Student: A tryptophan on the target's first helix lies in the middle of this site. The target is a helix-turn-helix protein from Pedobacter: MEENDFVSIWLEESGNPAIEELTQLNLDVASKAAKTLADKGLSANDLAVSLDINPDEIKRWLIGRHPFSIKIIKEIAGTLADY

The starting design is a 94-residue minibinder: SNRERARRAAEAFGEALIVLEAAVEIMASQGDKAKKLIKKLRKVIKRHSKRVAKIAEMAKNGGSKKDVEEVISLLKADLIEGRKLLDEIAVKQQ

The two are predicted to dock like this:
């Protein structure tokens, strides 16, 4: 109930348009990623291996619980397009 | 306990670093009206990044209760300043 709560409140109370835009971008791309993975019969682990990213971060991101940078979001989108 | 607190802080403030880094790039792409504020925010982000690395090192190698608490206090101050600068940039970019 300490550092995690501070950061969560900091994010939630932002109201800042750039933070809101990043949050929406993460959710939108994660939704598309989940659909593409299901359509191709691929797992979150397969995506993590393709990107050389921690699979726990990918799993948390897919359910809206991890922020990726714009650079990583672009890499994910590129990988999804190559499937 | 100090090590676990440092580990949780490294995770939480590391995620905030990701958000700050992305947010400053979004703001910078919207024009040049806030160049000076953006430069100041990038300095805060760089400082925050070093402090995240420091608390992560303490999570790995240990640190005193006093040292861990001090770095966490500085990490909180970084986010307060970073949020204030982002909001000032947003006003200026309007």
């Amino acid at each position: 109930m300490e550092e995690n709560d501070f950061v969560s409140i900091w994010l939630e109370e932002s109201g800042n348009p750039a933070i809101e835009e990043l949050t929406q971008l993460n959710l939108d791309v994660a939704s598309k990623a989940a659909k593409t993975l299901a359509d191709k019969g691929l797992s979150a682990n397969d995506l993590a291996v393709s990107l050389d990213i921690n699979p726990d971060e990918i799993k948390r991101w897919l359910i809206g619980r991890h922020p990726f940078s714009i650079k990583i979001i672009k890499e994910i989108a590129g990988t999804l397009a190559d499937y | 306990s100090n090590r676990e607190r440092a580990r949780r802080a490294a995770e939480a403030f590391g995620e905030a670093l990701i958000v700050l880094e992305a947010a400053v790039e979004i703001m910078a792409s919207q024009g040049d009206k806030a160049k000076k504020l953006i430069k100041k925010l990038r300095k805060v982000i760089k400082r925050h990044s070093k402090r995240v690395a420091k608390i992560a090192e303490m999570a790995k190698n240990g640190g005193s209760k006093k040292d861990v608490e001090e770095v966490i206090s500085l990490l909180k101050a970084d986010l307060i300043e970073g949020r204030k600068l982002l909001d000032e940039i947003a006003v200026k970019q309007q």

How do they meet?

Tutor: The binder's first and third helices flank that tryptophan, Trp10. All structures and outcomes here are model predictions, so experiments might show something different. Each trial modifies the incumbent, the best design so far.

Student: Following R5Y, A23T and R83Q, how does predicted binding compare with the start?

Tutor: It is far worse, and no reliable pose emerges. In the starting design, Arg5 forms salt bridges with the target's Glu2 and Glu3, Ala23 grazes its Ala18, and Arg83 hydrogen-bonds to its backbone at Trp10, Glu13 and Ser14. Removing positive charge beside an acidic helix may hurt, but the substitutions can't be separated.

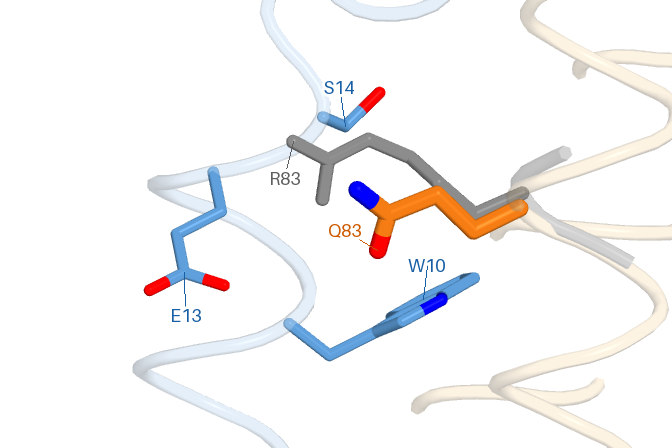
R83Q beside the target's Trp10, Glu13 and Ser14, with the old side chain gray, the new one orange and target residues blue. These views use one predicted model apiece and draw its polar contacts as dashes; the discussion ignores those that don't recur across predictions.

Student: Up, down or flat: what is predicted for E15S with I18Y?

Tutor: Down, sharply. The binder's Glu15 pairs with the target's Arg60 and rests against His66 and Pro67, while serine is uncharged and hardly reaches them. Tyrosine at 18 keeps the target's Ser69 and finds its Ile72, but gives up Pro67 and Phe68. Both loosen contact with one loop, which probably matters.

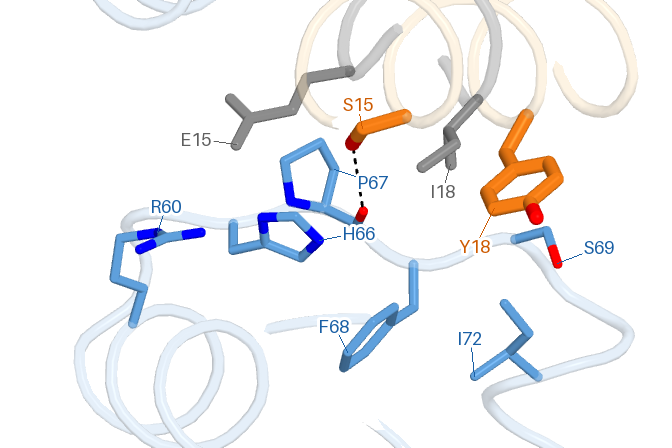
E15S and I18Y with the target's Arg60, His66, Pro67, Phe68 and Ser69.

Student: Is binding expected to be better after Q30M and I80L, or not?

Tutor: Not better; about unchanged. The pose shifts, though. Binder position 30 goes from brushing the target's Glu21 to lying against its Val29, Lys32 and Ala77, and position 80 loses Phe6. New hydrophobic contacts may offset old ones. The start remains the incumbent.

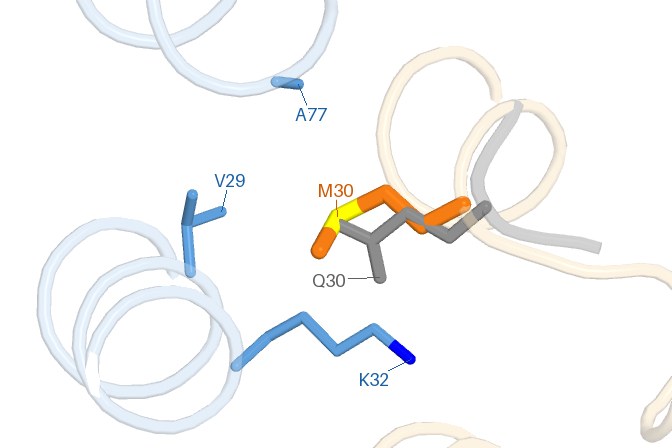
Q30M with the target's Val29, Lys32 and Ala77, the old binder laid onto the new pose.

Student: Tell me whether R5H with R8W affects predicted binding.

Tutor: It doesn't appear to. On the binder's first helix, His5 replaces the salt bridges with a hydrogen bond to the target's Glu3, and Trp8 leans on its Met1, where arginine only skimmed Asn4. This end of the interface seems accommodating.

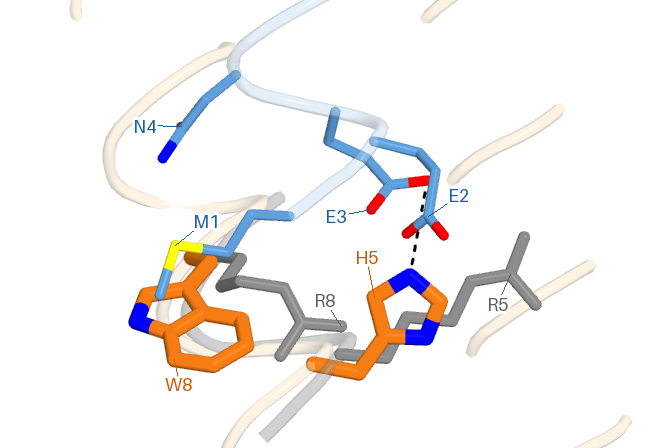
R5H and R8W near the target's Met1, Glu2, Glu3 and Asn4.

Student: What would you anticipate from M27Y and Q30K?

Tutor: A predicted improvement, making this the incumbent. The binder's Tyr27 keeps methionine's contact with the target's Ala18 and adds a hydrogen bond to Asn16, though the binder's Asp87 loses its own. Lys30 turns a glancing contact with the target's Glu21 into a salt bridge. Either new polar interaction could contribute.

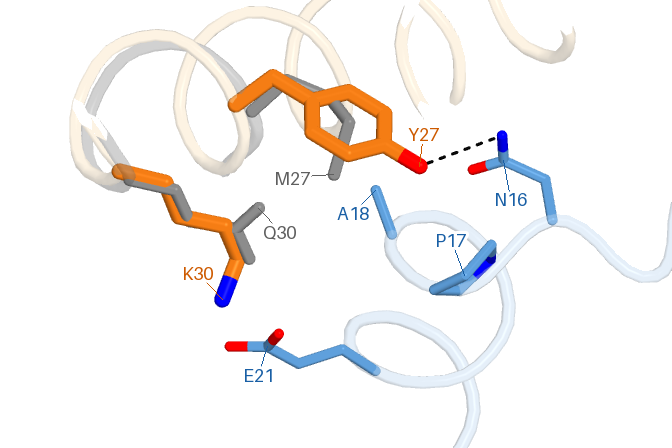
M27Y and Q30K with the target's Asn16, Ala18 and Glu21.

Student: After A12R, A22F and K76M, how does the binder compare with that incumbent?

Tutor: It is predicted to bind worse. The binder's Arg12 adds hydrogen bonds to the target's Asn4 and Ser8, but brings positive charge close to Arg60. Phenylalanine at 22 touches more than alanine did, yet the binder's Ile18 and Ile26 lose contacts. Met76 lies on the target's Phe6, as lysine did. Repulsion or crowding could be responsible.

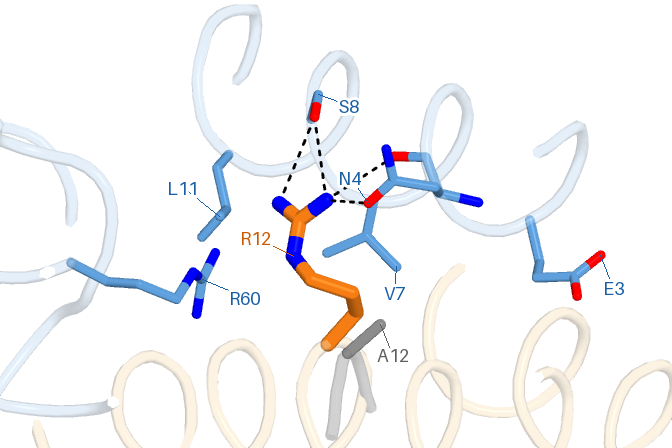
A12R among the target's Asn4, Val7, Ser8 and Arg60.

Student: Up, down or flat for K30R with R83K?

Tutor: Flat, in the prediction. Both preserve charge. The binder's Arg30 still pairs with the target's Glu21, and its Lys83 lets go of Glu13 but retains Trp10 and the backbone bond to Ser14. Either basic side chain seems to serve.

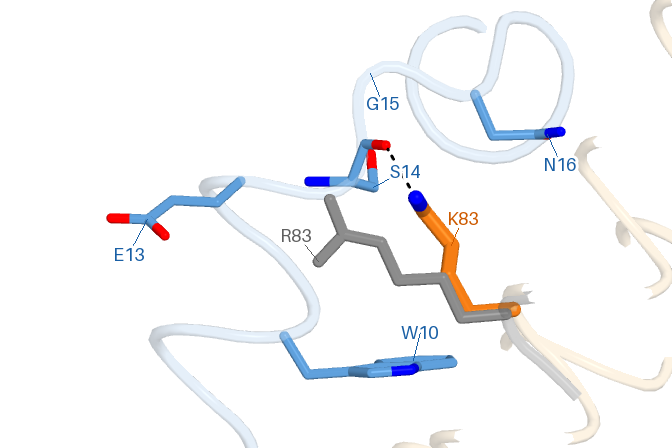
R83K beside the target's Trp10, Glu13 and Ser14.

Student: Does predicted binding get better with E25Q and Y27L?

Tutor: No, it stays level. The binder's Gln25 settles against the target's Ile70, which glutamate scarcely met. Leu27 keeps the target's Ala18 but cannot hydrogen-bond to Asn16. So tyrosine's bond looks dispensable, unless the new packing compensates.

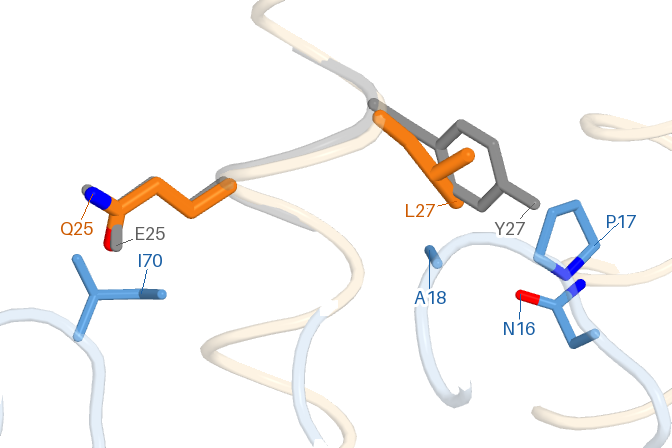
E25Q and Y27L with the target's Asn16, Ala18 and Ile70.

Student: Tell me whether F13L with A22F makes a difference.

Tutor: It seems to: predicted binding weakens greatly. The binder's Phe13 covers the target's Glu3, Phe6 and Val7, and the smaller leucine misses Val7. Phenylalanine at 22 reaches the target's Glu21 and Ile70, while the binder's Ile18 and Ile26 again lose contacts. That repetition suggests the ring wedges the helix away, though leucine may share the blame.

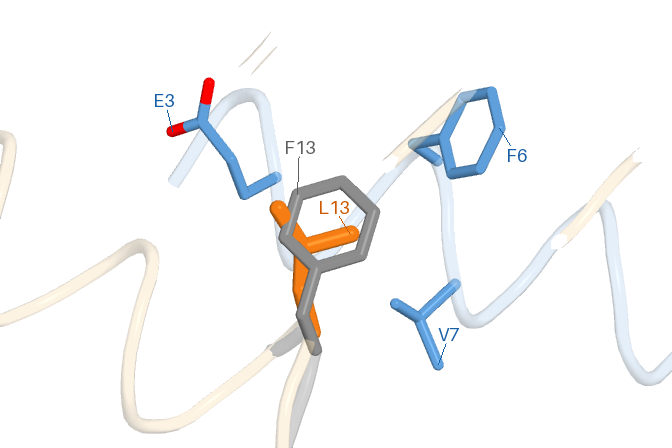
F13L against the target's Glu3, Phe6 and Val7.

Student: What outcome would you expect from A16Q, E25K and Y27P?

Tutor: A steep predicted decline, with a shifted pose. The binder's Ala16 sits against the target's Trp10, where glutamine probably lacks room, and Gln16 ends up by Leu22 and Leu25. Lys25 and Pro27 move toward the target's Ala81, abandoning Ile70 and Asn16. Proline also lacks the backbone hydrogen a helix needs, so it may distort the binder.

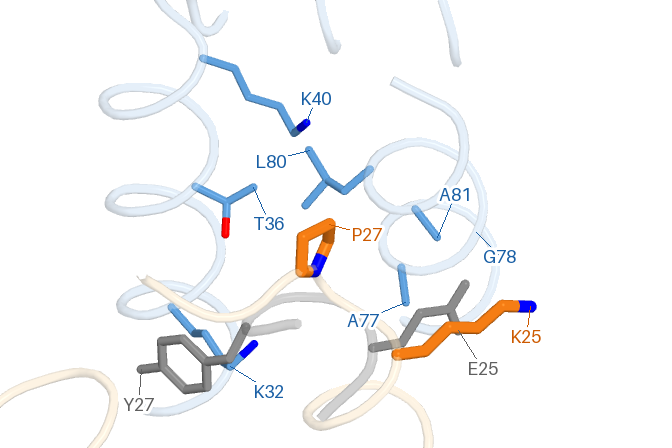
E25K and Y27P with the target's Thr36, Ala77, Leu80 and Ala81, the old binder laid onto the new pose.

Student: With I80E and L86F, how does the binder compare with the incumbent?

Tutor: Its predicted binding is much worse, with no dependable pose. Both sit on the binder's third helix, Ile80 just touching the target's Phe6, and Leu86 meeting its Ile19 and Asn16. A charge beside an aromatic ring or extra bulk in a snug spot might each be costly, but there are no new contacts to judge by.

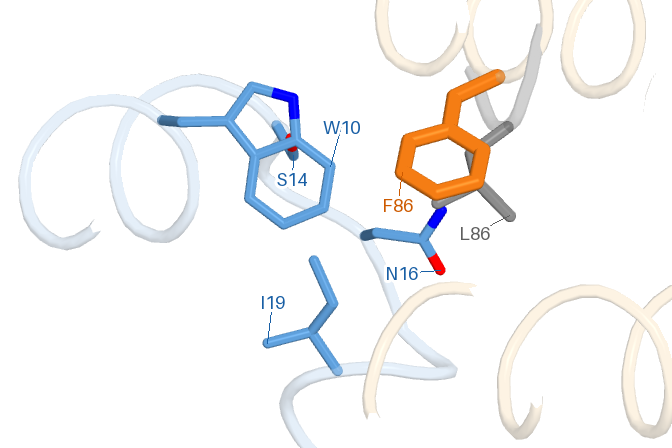
L86F near the target's Trp10, Ser14, Asn16 and Ile19.

Student: Up, down or flat with E15D, Y27L and I80M?

Tutor: The prediction is flat. The binder's shorter Asp15 loses the target's His66 but keeps the salt bridge to Arg60, hinting that charge matters more than length. Leu27 again drops Asn16, and Met80 lies more fully on Phe6 than isoleucine did.

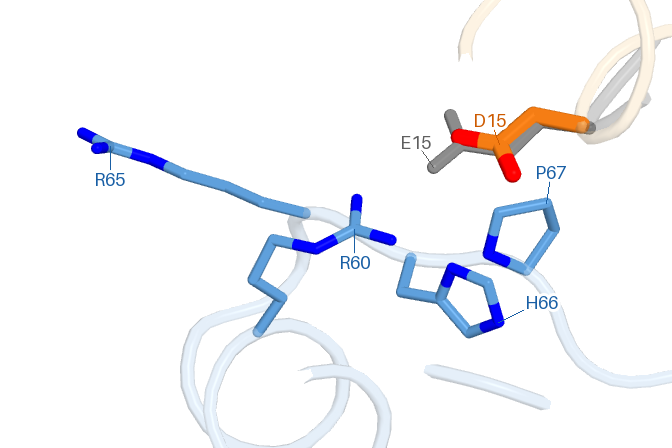
E15D with the target's Arg60, His66 and Pro67.

Student: Is binding better after A22S, K76M and R83K, or not?

Tutor: Better, yes, as modelled, and all are carried forward. The contacts don't really explain it. The binder's Ser22 meets the target's Leu22 as alanine did, Met76 stays on Phe6, and Lys83 holds Trp10 and Ser14 while releasing Glu13. Methionine may suit the aromatic ring better than lysine, but it also appeared in a weaker variant, and no substitution is isolated.

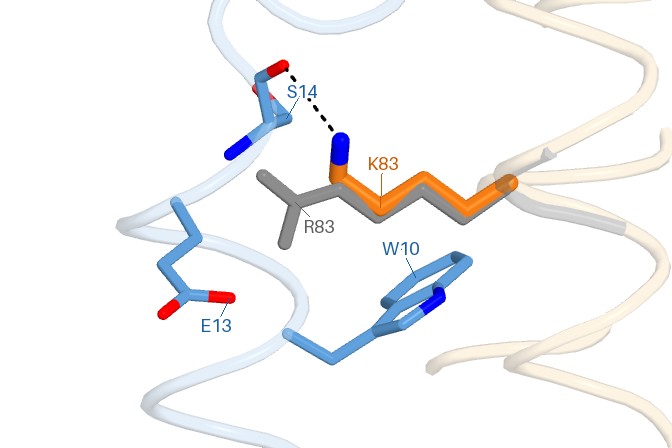
R83K with the target's Trp10, Glu13 and Ser14.

Student: Tell me whether E15Q with L79F has an effect.

Tutor: It seems to: computed binding weakens. The binder's Gln15, similar in size to glutamate but neutral, leaves the target's Arg60, His66 and Pro67 for Val7. Phe79 still contacts Phe6 and Trp10 but loses leucine's backbone bond to Trp10. The missing salt bridge is a plausible cause, though the larger ring could contribute.

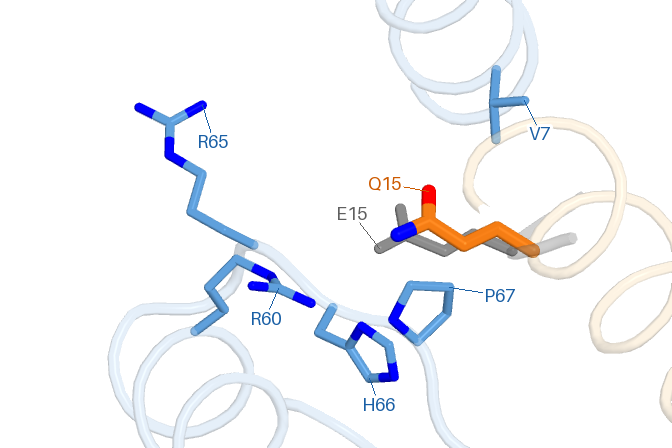
E15Q with the target's Val7, Arg60, His66 and Pro67.

Student: What would you anticipate for V24A and I55L?

Tutor: An improvement in predicted binding, giving a new incumbent. Neither position, on the binder's first and second helices, steadily touches the target before or after. Elsewhere, the binder's Arg8, Tyr27 and Asp87 gain hydrogen bonds to the target's Asn4, Ala18 and Asn16 respectively, while its Ala9 and Phe13 lose some packing. Perhaps the helices settle differently, but that is inference.

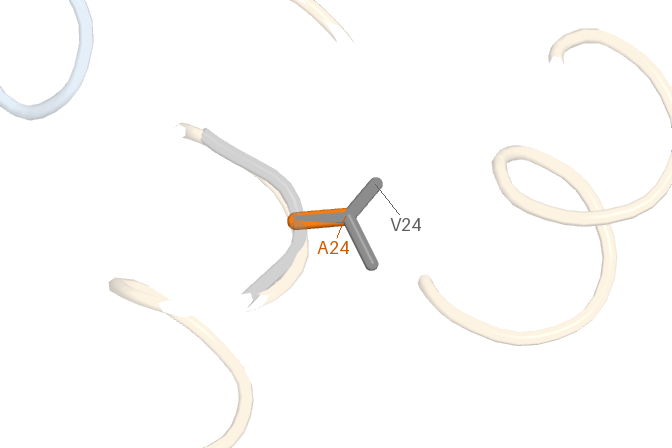
V24A, with no target residue close enough to be drawn.

Student: Following I26Q, I80F and A90I, how does it compare?

Tutor: It is predicted to bind far worse. The binder's Ile26 rests on the target's Ala18 and Glu21; glutamine bonds to the Ala18 backbone and leaves Glu21, while the binder's Tyr27 loses its own bond to Ala18. Phe80 stays on Phe6, and Ile90 adds Asn16 to alanine's contact with Pro17. Added polarity or bulk may unsettle this corner, though the contacts don't account for so large a drop.

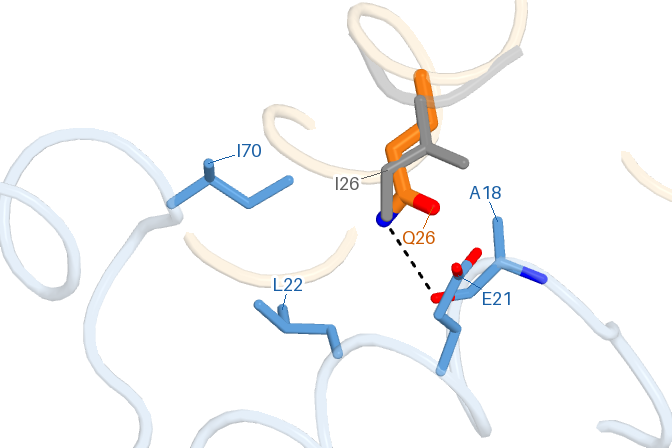
I26Q with the target's Ala18, Glu21, Leu22 and Ile70.

Student: Up, down or flat for E15I with S29A?

Tutor: Down, by prediction. The binder's Ile15 keeps the target's Pro67 but can make neither the salt bridge to Arg60 nor the hydrogen bond to His66. Position 29 has no lasting target contact either way, so losing the acid is the likelier cause.

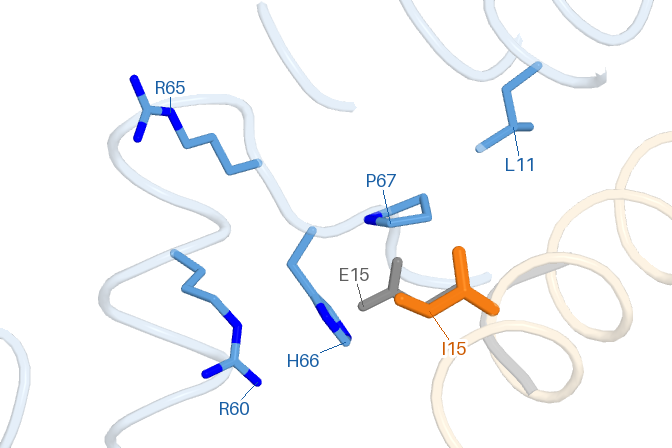
E15I beside the target's Arg60, His66 and Pro67.

Student: Is predicted binding any better after R8A, E15N and Y27S?

Tutor: No, it's much worse, and the pose is different. The binder's Arg8 had held the target's Glu2 and Asn4, Glu15 its Arg60 and His66, and Tyr27 its Asn16 and Ala18. Now Ala8 and Ser27 make no stable contact, and Asn15 merely grazes Leu22. Stripping anchors all along the helix probably lets it slip.

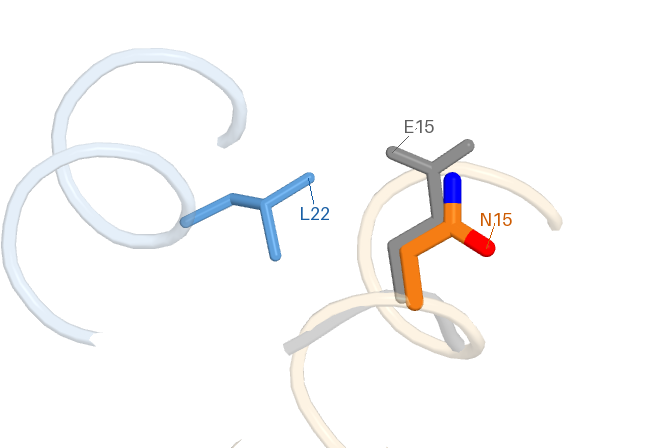
E15N with the target's Leu22, the old binder laid onto the new pose.

Student: Which design is best overall?

Tutor: The one carrying A22S, V24A, M27Y, Q30K, I55L, K76M and R83K. It is predicted to bind far better than the start, with a confidently modelled interface: SNRERARRAAEAFGEALIVLESAAEIYASKGDKAKKLIKKLRKVIKRHSKRVAKLAEMAKNGGSKKDVEEVISLLMADLIEGKKLLDEIAVKQQ

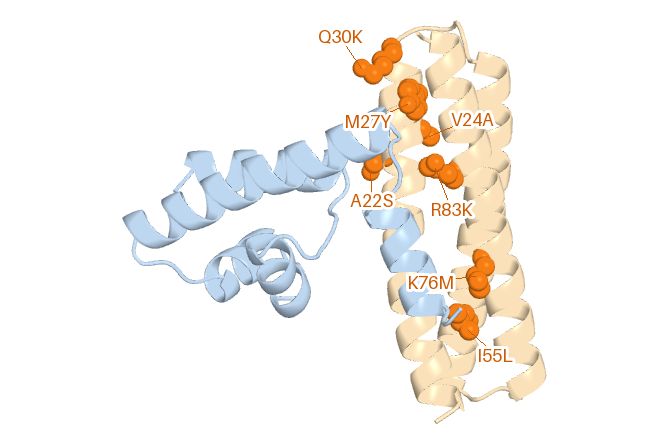
The final complex, target pale blue and binder pale orange, with side chains that differ from the start as orange spheres.

Student: So what does this target want from a binder?

Tutor: The predictions favor a hydrophobic center, with the binder's Ala16, Val19, Leu20 and Leu79 around the target's Trp10, Phe13 on Val7, and Met76 and Ile80 by Phe6. The binder's Ile18, Ile26 and Leu86 extend that surface, although several of these positions are never varied, or never alone.

Around it, they favor complementary charges. The clearest case is an acid at binder position 15 facing the target's Arg60: aspartate is tolerated, while every variant with a neutral residue there fares worse. Lysine or arginine suits position 30, opposite the target's Glu21, and position 83, by its Trp10 and Ser14. Position 27 accepts tyrosine or leucine against the target's Ala18, and position 22 seems best kept small.

With the caution that substitutions come in groups, the predictions argue against positive charge near Arg60, bulk at binder positions 16, 22 and 86, an acid beside Phe6, and proline within the binding helix.